# Shaping a minibinder against a molybdenum cofactor carrier

The target was the molybdenum cofactor carrier from Microbulbifer: MSEEIVIFRPEKIISGGQTGADIGGLLAGQRLGIATGGTAPLGYWTEIGDRPEFLKGFGLIENTSPDLEERTRENIRNADATVIFTTNPGSDGTLFTIEFCQVSGKPHLVVSPTDADRVQLVSDFILKNRPQTLNVAGNRESNSQGITEITAETIERALTR

The starting design was a minibinder of 79 residues: MLSEEERRRARELIREAVRIYEEAENNDEAVDELFKLYREIKGNPVLVEVLLEVVKIYRESGSPEEIERRVRELLRKYQ

Computed backbone of the complex, before any changes:
């Protein structure tokens, strides 16, 4: 496996701590030695139950509200750019994330986990926007089986070209 | 082609978005208010485009004079 000199890397990768794309982003950070963090809903809730010890291990902090939309807004506020891994960009949760990024004036990229060009798309996006803090969002694992590892691998490869 | 009513609504939206930016104490407050406004108008693609153009002006401009110039140009587009 060849390695390339990386021109730019975020200093931090954050997410909301949900299964799927959220954990995939944190795993990529961990594998690359990039700091991780983010804001989880009150109680560190995920679709597979509350995960306080697991998410604290990535550096996530707990929001003051269990409202998932509030946690999503907080992570967008605290990042310079957002990458969204989804098989359904028209879903309510994905639209909410896109719309808040747009109104915030913050760059975002929507990426399909099945897109053959996903590594290049993420790499180009990061090089263009040079985010110090990158937010990762997208489908839950239950809605897109396998997306956790696809997200992790995609981001990991995008940052090592 | 836009109707006279749509053009008037676009101009009113531009003025409201500018007021939000100018009256907010910080960017997070402005974004929160703009998002409330966005949700009121999101069913209208013309108004969404208009709002996001104002967001773009404030994100990109380096001075109050540049903002004022670009806002006037945007208002003129919808006269």
């Amino acid at each position: 496996m060849s390695e390339e000199i990386v021109i730019f890397r975020p200093e931090k990768i954050i997410s909301g701590g949900q299964t799927g794309a959220d954990i995939g982003g944190l795993l990529a950070g961990q594998r690359l030695g990039i700091a991780t963090g983010g804001t989880a809903p009150l109680g560190y809730w995920t679709e597979i139950g509350d995960r306080p010890e697991f998410l604290k291990g990535f550096g996530l902090i707990e929001n003051t509200s269990p409202d998932l939309e509030e946690r999503t807004r907080e992570n967008i506020r605290n990042a310079d750019a957002t990458v969204i891994f989804t098989t359904n960009p028209g879903s309510d949760g994905t639209l909410f994330t896109i719309e808040f990024c747009q109104v915030s004036g913050k760059p975002h990229l929507v990426v399909s986990p099945t897109d053959a060009d996903r590594v290049q798309l993420v790499s180009d996006f990061i090089l263009k926007n040079r985010p110090q803090t990158l937010n990762v969002a997208g489908n839950r694992e239950s809605n897109s089986q396998g997306i956790t590892e696809i997200t992790a691998e995609t981001i990991e490869r995008a940052l090592t070209r | 082609m836009l109707s006279e009513e749509e053009r008037r609504r676009a101009r009113e939206l531009i003025r409201e978005a500018v007021r939000i930016y100018e009256e907010a104490e910080n960017n997070d407050e402005a974004v929160d208010e703009l998002f409330k406004l966005y949700r009121e108008i999101k069913g209208n693609p013309v108004l969404v485009e208009v709002l996001l153009e104002v967001v773009k002006i404030y994100r990109e401009s380096g001075s109050p004079e540049e903002i004022e110039r670009r806002v006037r140009e945007l208002l003129r587009k919808y006269q």

The site centred on a target helix that displayed the hydrophobic residues F96, F100 and V103 among the polar E99, Q102 and S104. G105 lay in the loop just beyond, and another target helix supplied R73 and R77.

The binder met this surface with D28, V31, D32, F35, Y38 and K42 from its helix 2, and with L52, V55 and R59 from its helix 3. Each variant was built on the best design so far, called the parent, and compared with it. All structures and outcomes came from computation, and none was measured by experiment.

## The binder's face against target F100 and V103

The mutations D28Q and F35Y were expected to weaken the complex greatly. In the parent, binder D28 rested against target R77, while binder F35 sat among target F96, E99, F100 and V103. The variant could not be placed reliably on the target. Removing a negative charge beside an arginine and adding a hydroxyl to a largely hydrophobic contact were both plausible costs. The starting design remained the parent.

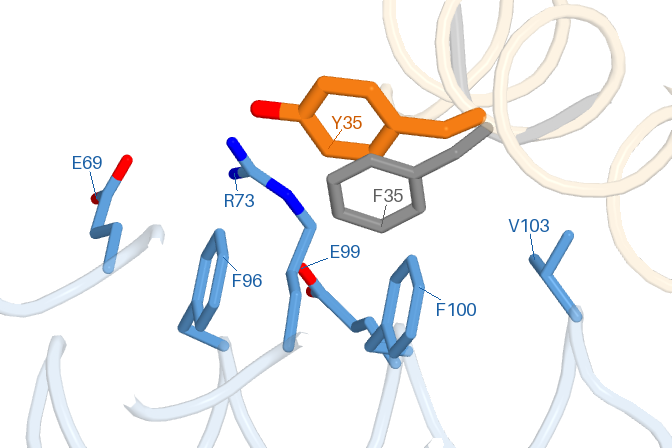
F35Y laid onto the parent's pose near target F96, E99, F100 and V103, with the old side chain gray, the new one orange and target residues blue. Only one of the repeated predictions is pictured each time, with dashes for its possible hydrogen bonds; the text goes by what most predictions agree on, which may be fewer bonds.

V31H with V55L seemed, in the prediction, to hurt binding badly. Binder V31 had touched target F100 and S104, and binder V55 had touched target V103. No dependable pose emerged to show what replaced those contacts. Both new side chains were larger, and histidine more polar, so they may have suited these closely packed positions poorly.

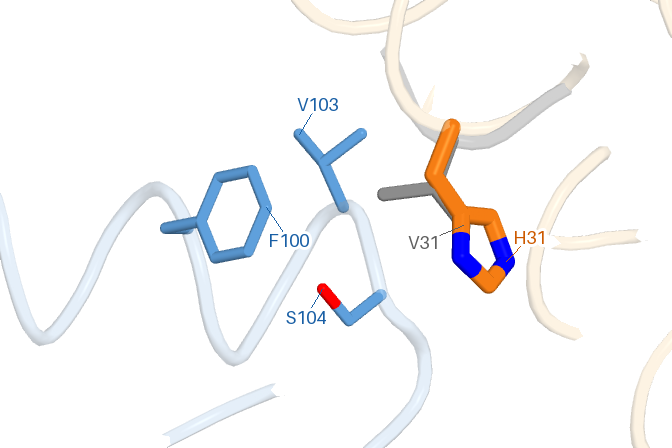
V31H superimposed on the parent's pose, beside target F100, V103 and S104.

Adding F35M and Y38M to the binder was predicted to make binding weaker. Both original rings had leaned on target E99 and V103, with Y38 also hydrogen bonding to E99. The variant settled into a different pose, where M35 met target T19, I48 and E141, and M38 met target S142 and Q145. Flexible methionines perhaps could not reproduce the flat surfaces that had located the binder on its site.

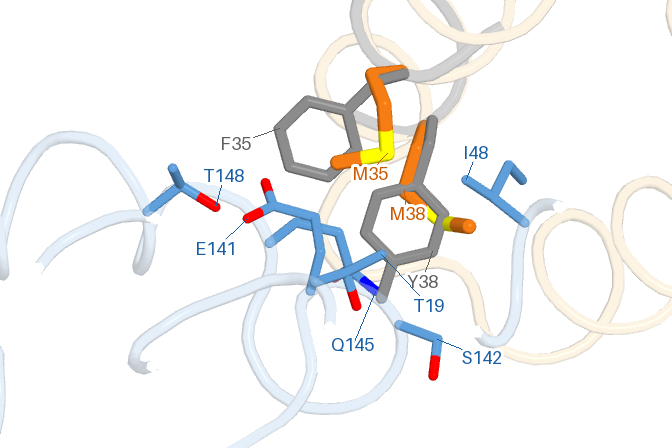
F35M and Y38M near target T19, I48, E141, S142 and Q145, with the old binder laid onto the variant's pose.

## The start of helix 2 and its neighbours

D28G and L34F, applied together, yielded a far looser binder in the modelling. Binder D28 had lain against target R77, whereas binder L34 only grazed target V103. The variant's placement was uncertain. Glycine removed the side chain facing R77 and tends to destabilize helices, although the bulkier ring at position 34 could also have contributed.

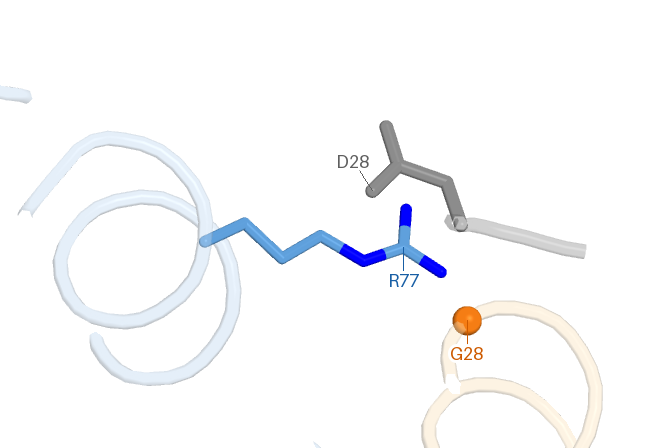
D28G shown with target R77.

The N27Y and L37I variant was expected to bind the target more tightly than its parent. Binder N27 had made no lasting contact, but Y27 hydrogen bonded to the backbone of target S104. Binder R59 also gained a hydrogen bond to the backbone of target G105. Position 37 had no consistent contact before or after, making tyrosine's longer reach the likelier explanation, though it was not tested alone. Both mutations were carried forward in the new parent.

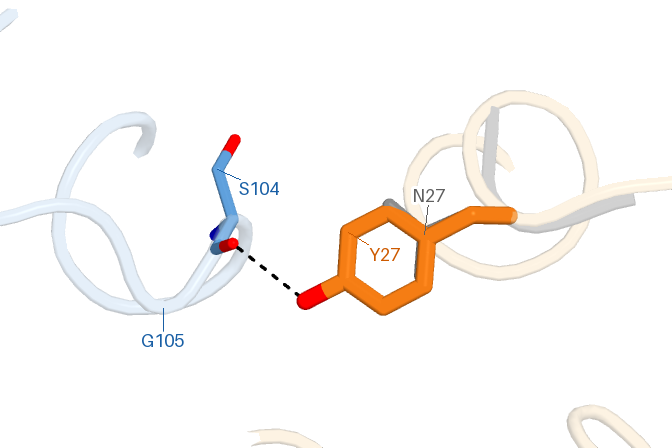
N27Y beside target S104 and G105.

## The salt bridge to target R77 and the adjoining hydrophobic patch

With D32Q and R59S, predicted engagement with the target faded sharply. Binder D32 had formed a salt bridge with target R77, and binder R59 had both packed against and hydrogen bonded to target G105. The variant had no convincing pose. Neutral glutamine cannot form a salt bridge and serine has little reach, so either loss might have mattered.

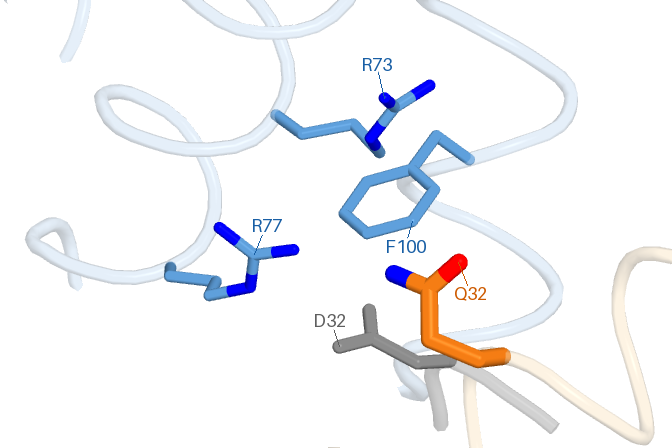
D32Q with target R73, R77 and F100.

L34W combined with F35Y was expected to weaken the complex. Binder W34 only brushed target V103, as leucine had, and binder Y35 kept the phenylalanine's contacts with target F96, E99, F100 and V103. The contacts therefore did not explain the decline. Since F35Y had now appeared in two unfavourable variants, a cost for burying its hydroxyl was a reasonable but unproven guess.

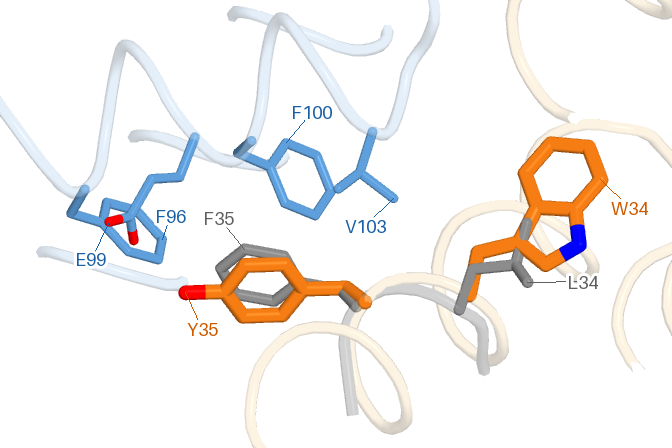
L34W and F35Y with target F96, E99, F100 and V103.

D32G and F35R seemed to do severe harm to modelled binding. The parent used D32 to pair with target R77 and F35 to cover the patch around target F96 and F100. No trustworthy arrangement was found for the variant. Glycine gave up the charge pair, while arginine would have brought a positive charge onto a hydrophobic surface already flanked by target arginines.

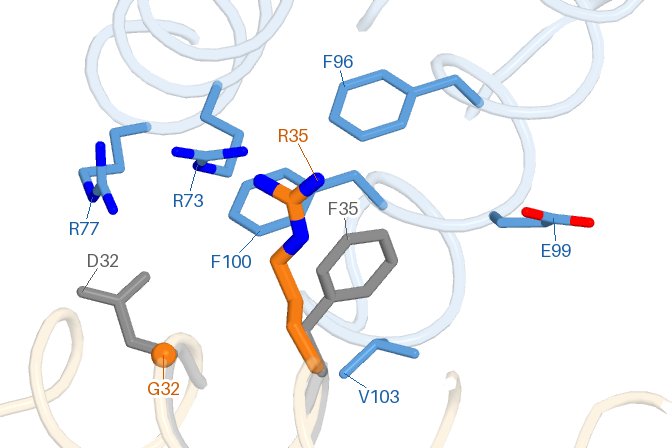
D32G and F35R overlaid on the parent's pose, near target R73, R77, F96 and F100.

Introducing Y27N and V31I was predicted to loosen binding. Returning to asparagine removed the hydrogen bond to target S104, while I31 touched target F100, V103 and S104 just as valine had. Elsewhere, binder D32 gained a salt bridge with target R73, but binder L52 lost its contact with target Q102 and binder R59 its hydrogen bond to target G105. The result supported a role for Y27, although isoleucine's extra bulk could have shared the blame.

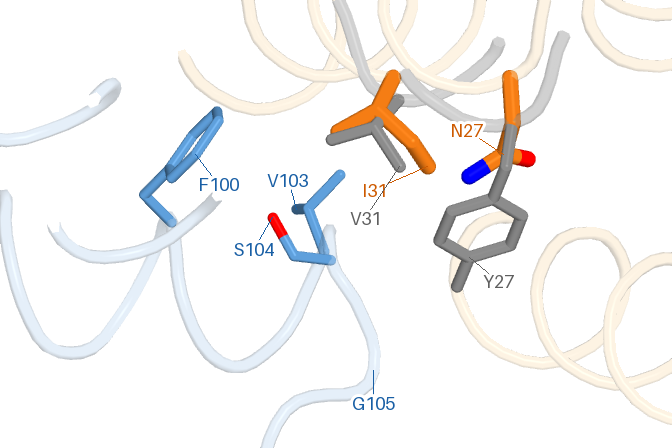
Y27N and V31I alongside target F100, V103, S104 and G105.

D32S and R59S produced a binder computed to hold the target much more loosely. The pose shifted, and binder S32 found no stable partner in place of the salt bridge to target R77. Binder S59 merely skimmed target V103, where arginine had bonded to the target's G105 backbone. Serine was probably too short to preserve either interaction, and it lacked the charge that R77 favoured.

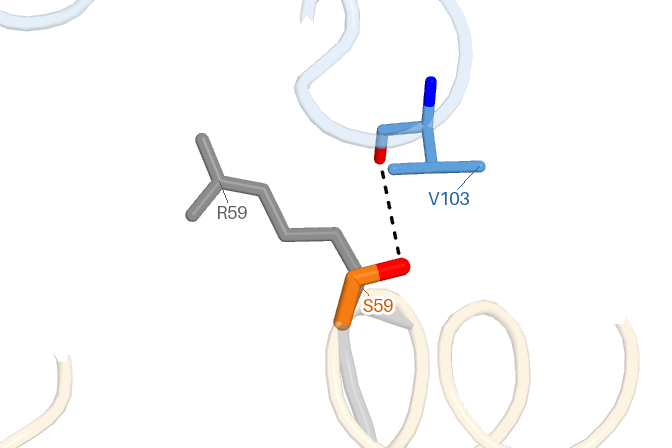
R59S near target V103, with the old binder laid onto the variant's pose.

The D28Q and F35V variant was expected to bind far more weakly than the parent. Binder D28 had contacted target R77, and the F35 ring had spanned target F96, E99, F100 and V103. The new pose was too uncertain to interpret. Valine is hydrophobic but small and less comfortable in a helix, so it may have left the patch underfilled, on top of any cost from neutralizing D28.

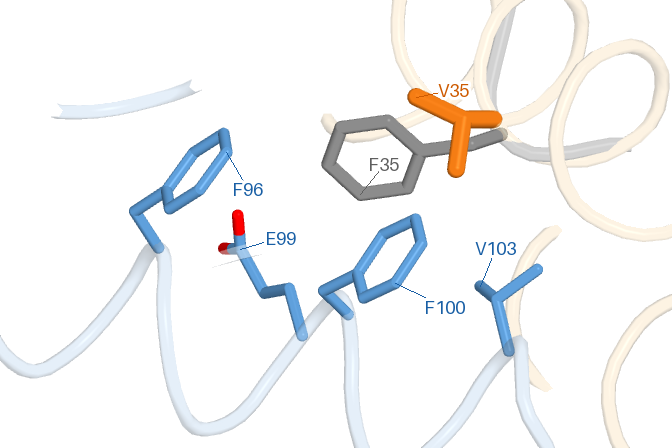
F35V placed on the parent's pose, among target F96, E99, F100 and V103.

For L34K with F35H, computed engagement fell steeply, and the binder took up no well-defined position. Binder L34 had been at the fringe of target V103, with F35 in the middle of the hydrophobic patch. Histidine retained a ring, but a smaller and more polar one that presumably matched target F96 and F100 less well. The added lysine charge may have compounded this.

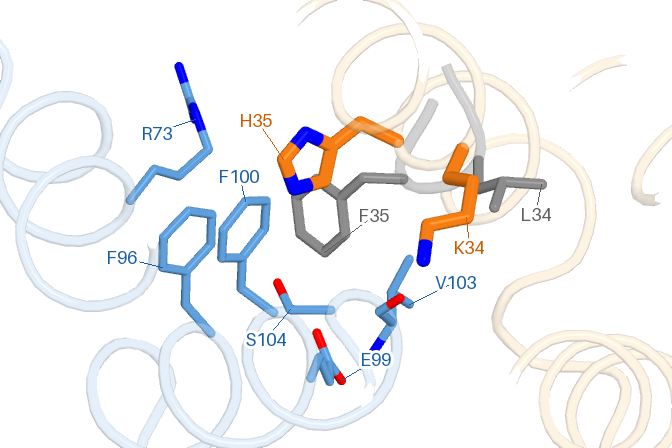
L34K and F35H laid onto the parent's pose, near target F96, E99, F100 and V103.

## The polar rim at target E99, S104 and G105

Y27H and K42E were expected to make the complex weaker. Binder H27 preserved the hydrogen bond to the backbone of target S104. At binder position 42, however, a salt bridge with target E99 gave way to a glutamate close to that same negative charge. Repulsion was the most natural explanation, although histidine's own effect was not isolated.

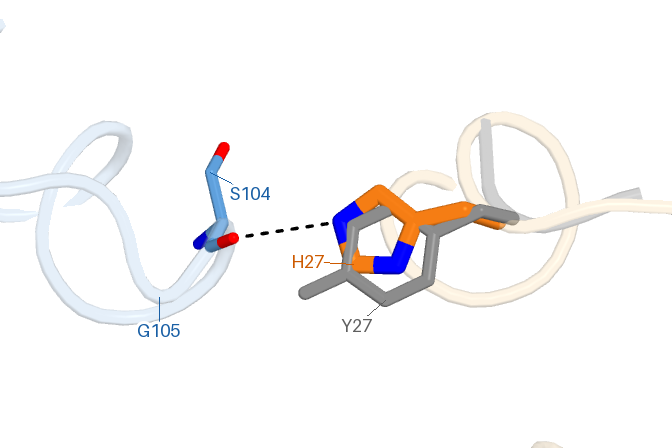
Y27H next to target S104 and G105.

D28Q paired with Y38A appeared to damage predicted binding heavily. In this parent, binder D28 lay against target R77, and binder Y38 covered target E99 and V103. The variant gave no reliable pose. Alanine's methyl group could hardly have replaced the ring's packing, but every variant containing D28Q had fared very poorly, so the loss could not be assigned to Y38A alone.

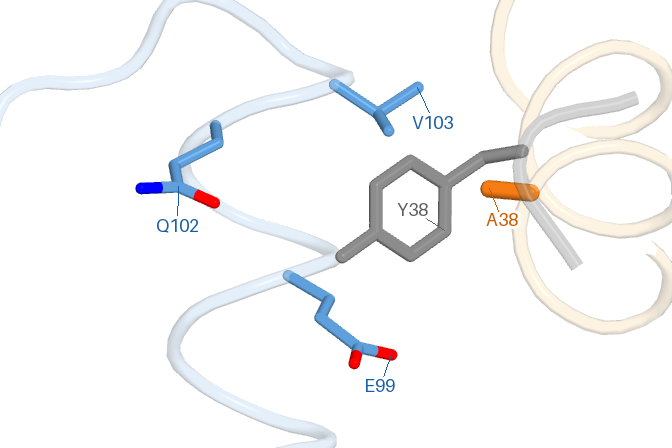
Y38A with target E99, Q102 and V103.

Adding R59V and Y78F was predicted to make binding much tighter. Binder V59 still packed against target G105 but gave up arginine's backbone hydrogen bond. Position 78, in binder helix 4, had no persistent target contact with either ring. These contacts did not account for so large a gain. A compact valine may have cost less to immobilize than a flexible arginine, or F78 may have helped the binder's own fold. This variant became the parent, with both mutations retained.

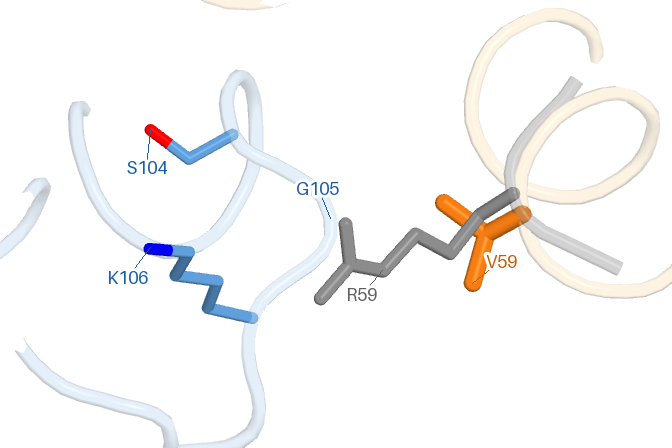
R59V beside target S104, G105 and K106.

## Where the binder's valines and polar contacts meet the target helix

V31M and Y38Q, applied to this parent, gave a far looser modelled complex. Binder V31 had nestled against target F100, V103 and S104, while binder Y38 had touched target V103 and hydrogen bonded to target E99. The variant's position could not be established. Methionine may have crowded the valine's space, and glutamine, though able to hydrogen bond, lacked tyrosine's broad packing surface.

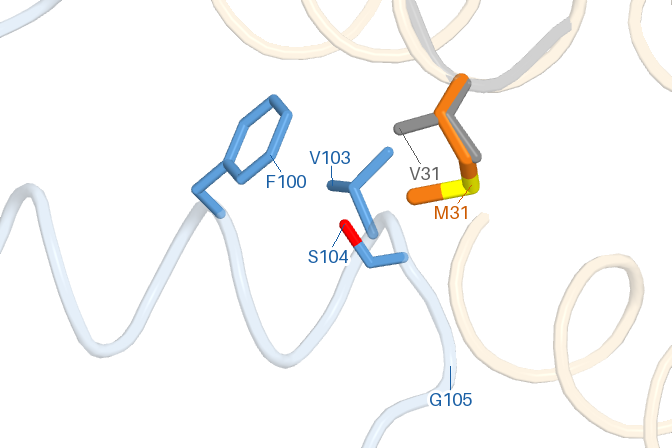
V31M superimposed on the parent's pose, with target F100, V103, S104 and G105.

The K42N and V55Y variant was expected to bind much more weakly than the parent. Binder K42 had paired with target E99, and binder V55 had rested on target V103. No credible pose was obtained. Asparagine removed the complementary charge, and tyrosine was possibly too large to fit between binder helix 3 and the target, echoing the earlier variant containing V55L.

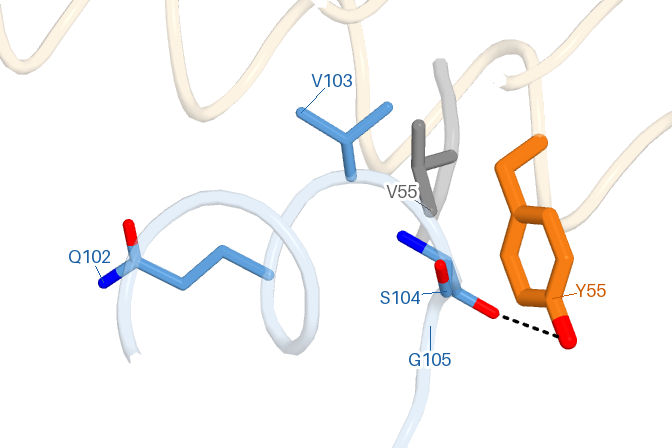
V55Y near target Q102, V103, S104 and G105.

With V31S and K42H, predicted engagement dropped greatly. Binder S31 still touched target F100 and S104 but no longer V103, and binder H42 made no regular contact in place of the salt bridge to target E99. Binder Y27 also lost its hydrogen bond to target S104. New salt bridges, from binder D28 to target K106 and from binder D32 to target R73, apparently could not compensate. Exposed charge pairs often contribute little because water competes for them.

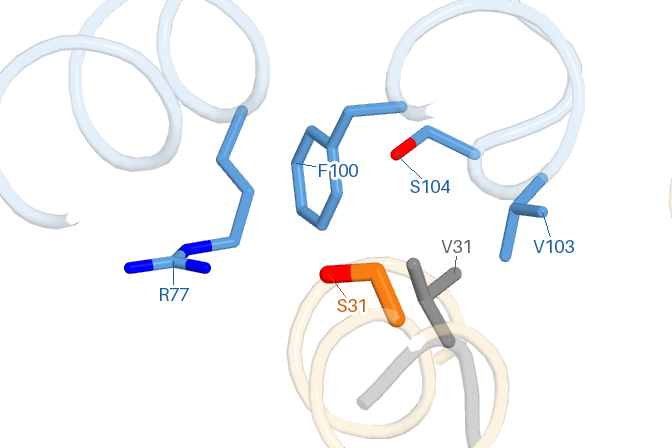
V31S with target R77, F100, V103 and S104.

## Helix 2 beside target R77 and S104

Y27R and D28P were expected to weaken the complex severely. Binder Y27 had bonded to the target's S104 backbone, and binder D28 had leaned on target R77. The variant could not be positioned with confidence. Together the mutations made this region more positive near a target arginine, and proline may also have distorted the local backbone. The parent was kept.

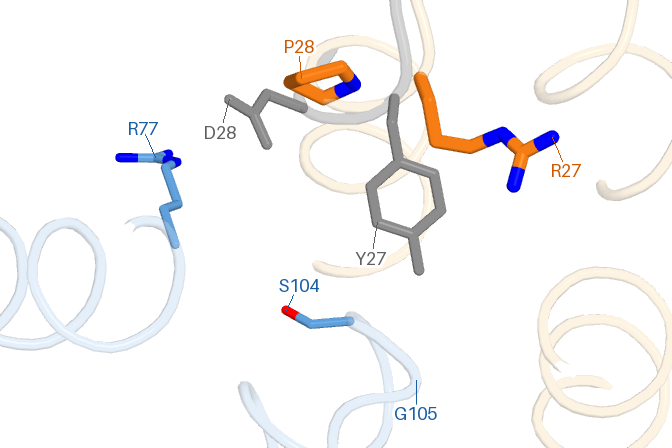
Y27R and D28P overlaid on the parent's pose, near target R77, S104 and G105.

## The whole interface

The best design carried N27Y, L37I, R59V and Y78F. It had a confidently modelled interface and was predicted to bind far better than the starting design.

Its sequence was: MLSEEERRRARELIREAVRIYEEAENYDEAVDELFKIYREIKGNPVLVEVLLEVVKIYVESGSPEEIERRVRELLRKFQ

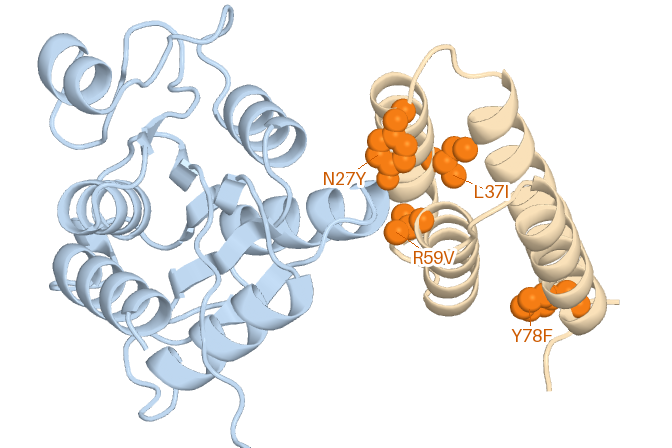
The final complex, with the target pale blue, the binder pale orange and the side chains that differ from the start as orange spheres.

The predictions favoured a closely fitted hydrophobic centre. On the binder, that meant phenylalanine at 35 over target F96, F100 and V103, tyrosine at 38 against target E99 and V103, and small hydrophobic valines at 31 and 55. Binder L52 added packing on target Q102 and V103 but was never varied.

Around that centre, they favoured complementary charges, with binder D28 and D32 near target R77 and binder K42 opposite target E99. Where the target helix ended, the preferred binder had a tyrosine at 27 reaching the S104 backbone and a compact valine at 59 against G105.

The changes to avoid, by the same predictions, were replacing the central aromatic rings, making binder positions 31 or 55 bulkier or more polar, removing or reversing the flanking charges, and putting glycine or proline in place of the helix 2 aspartates. Because mutations always came in pairs, each of these single-position preferences remained an inference.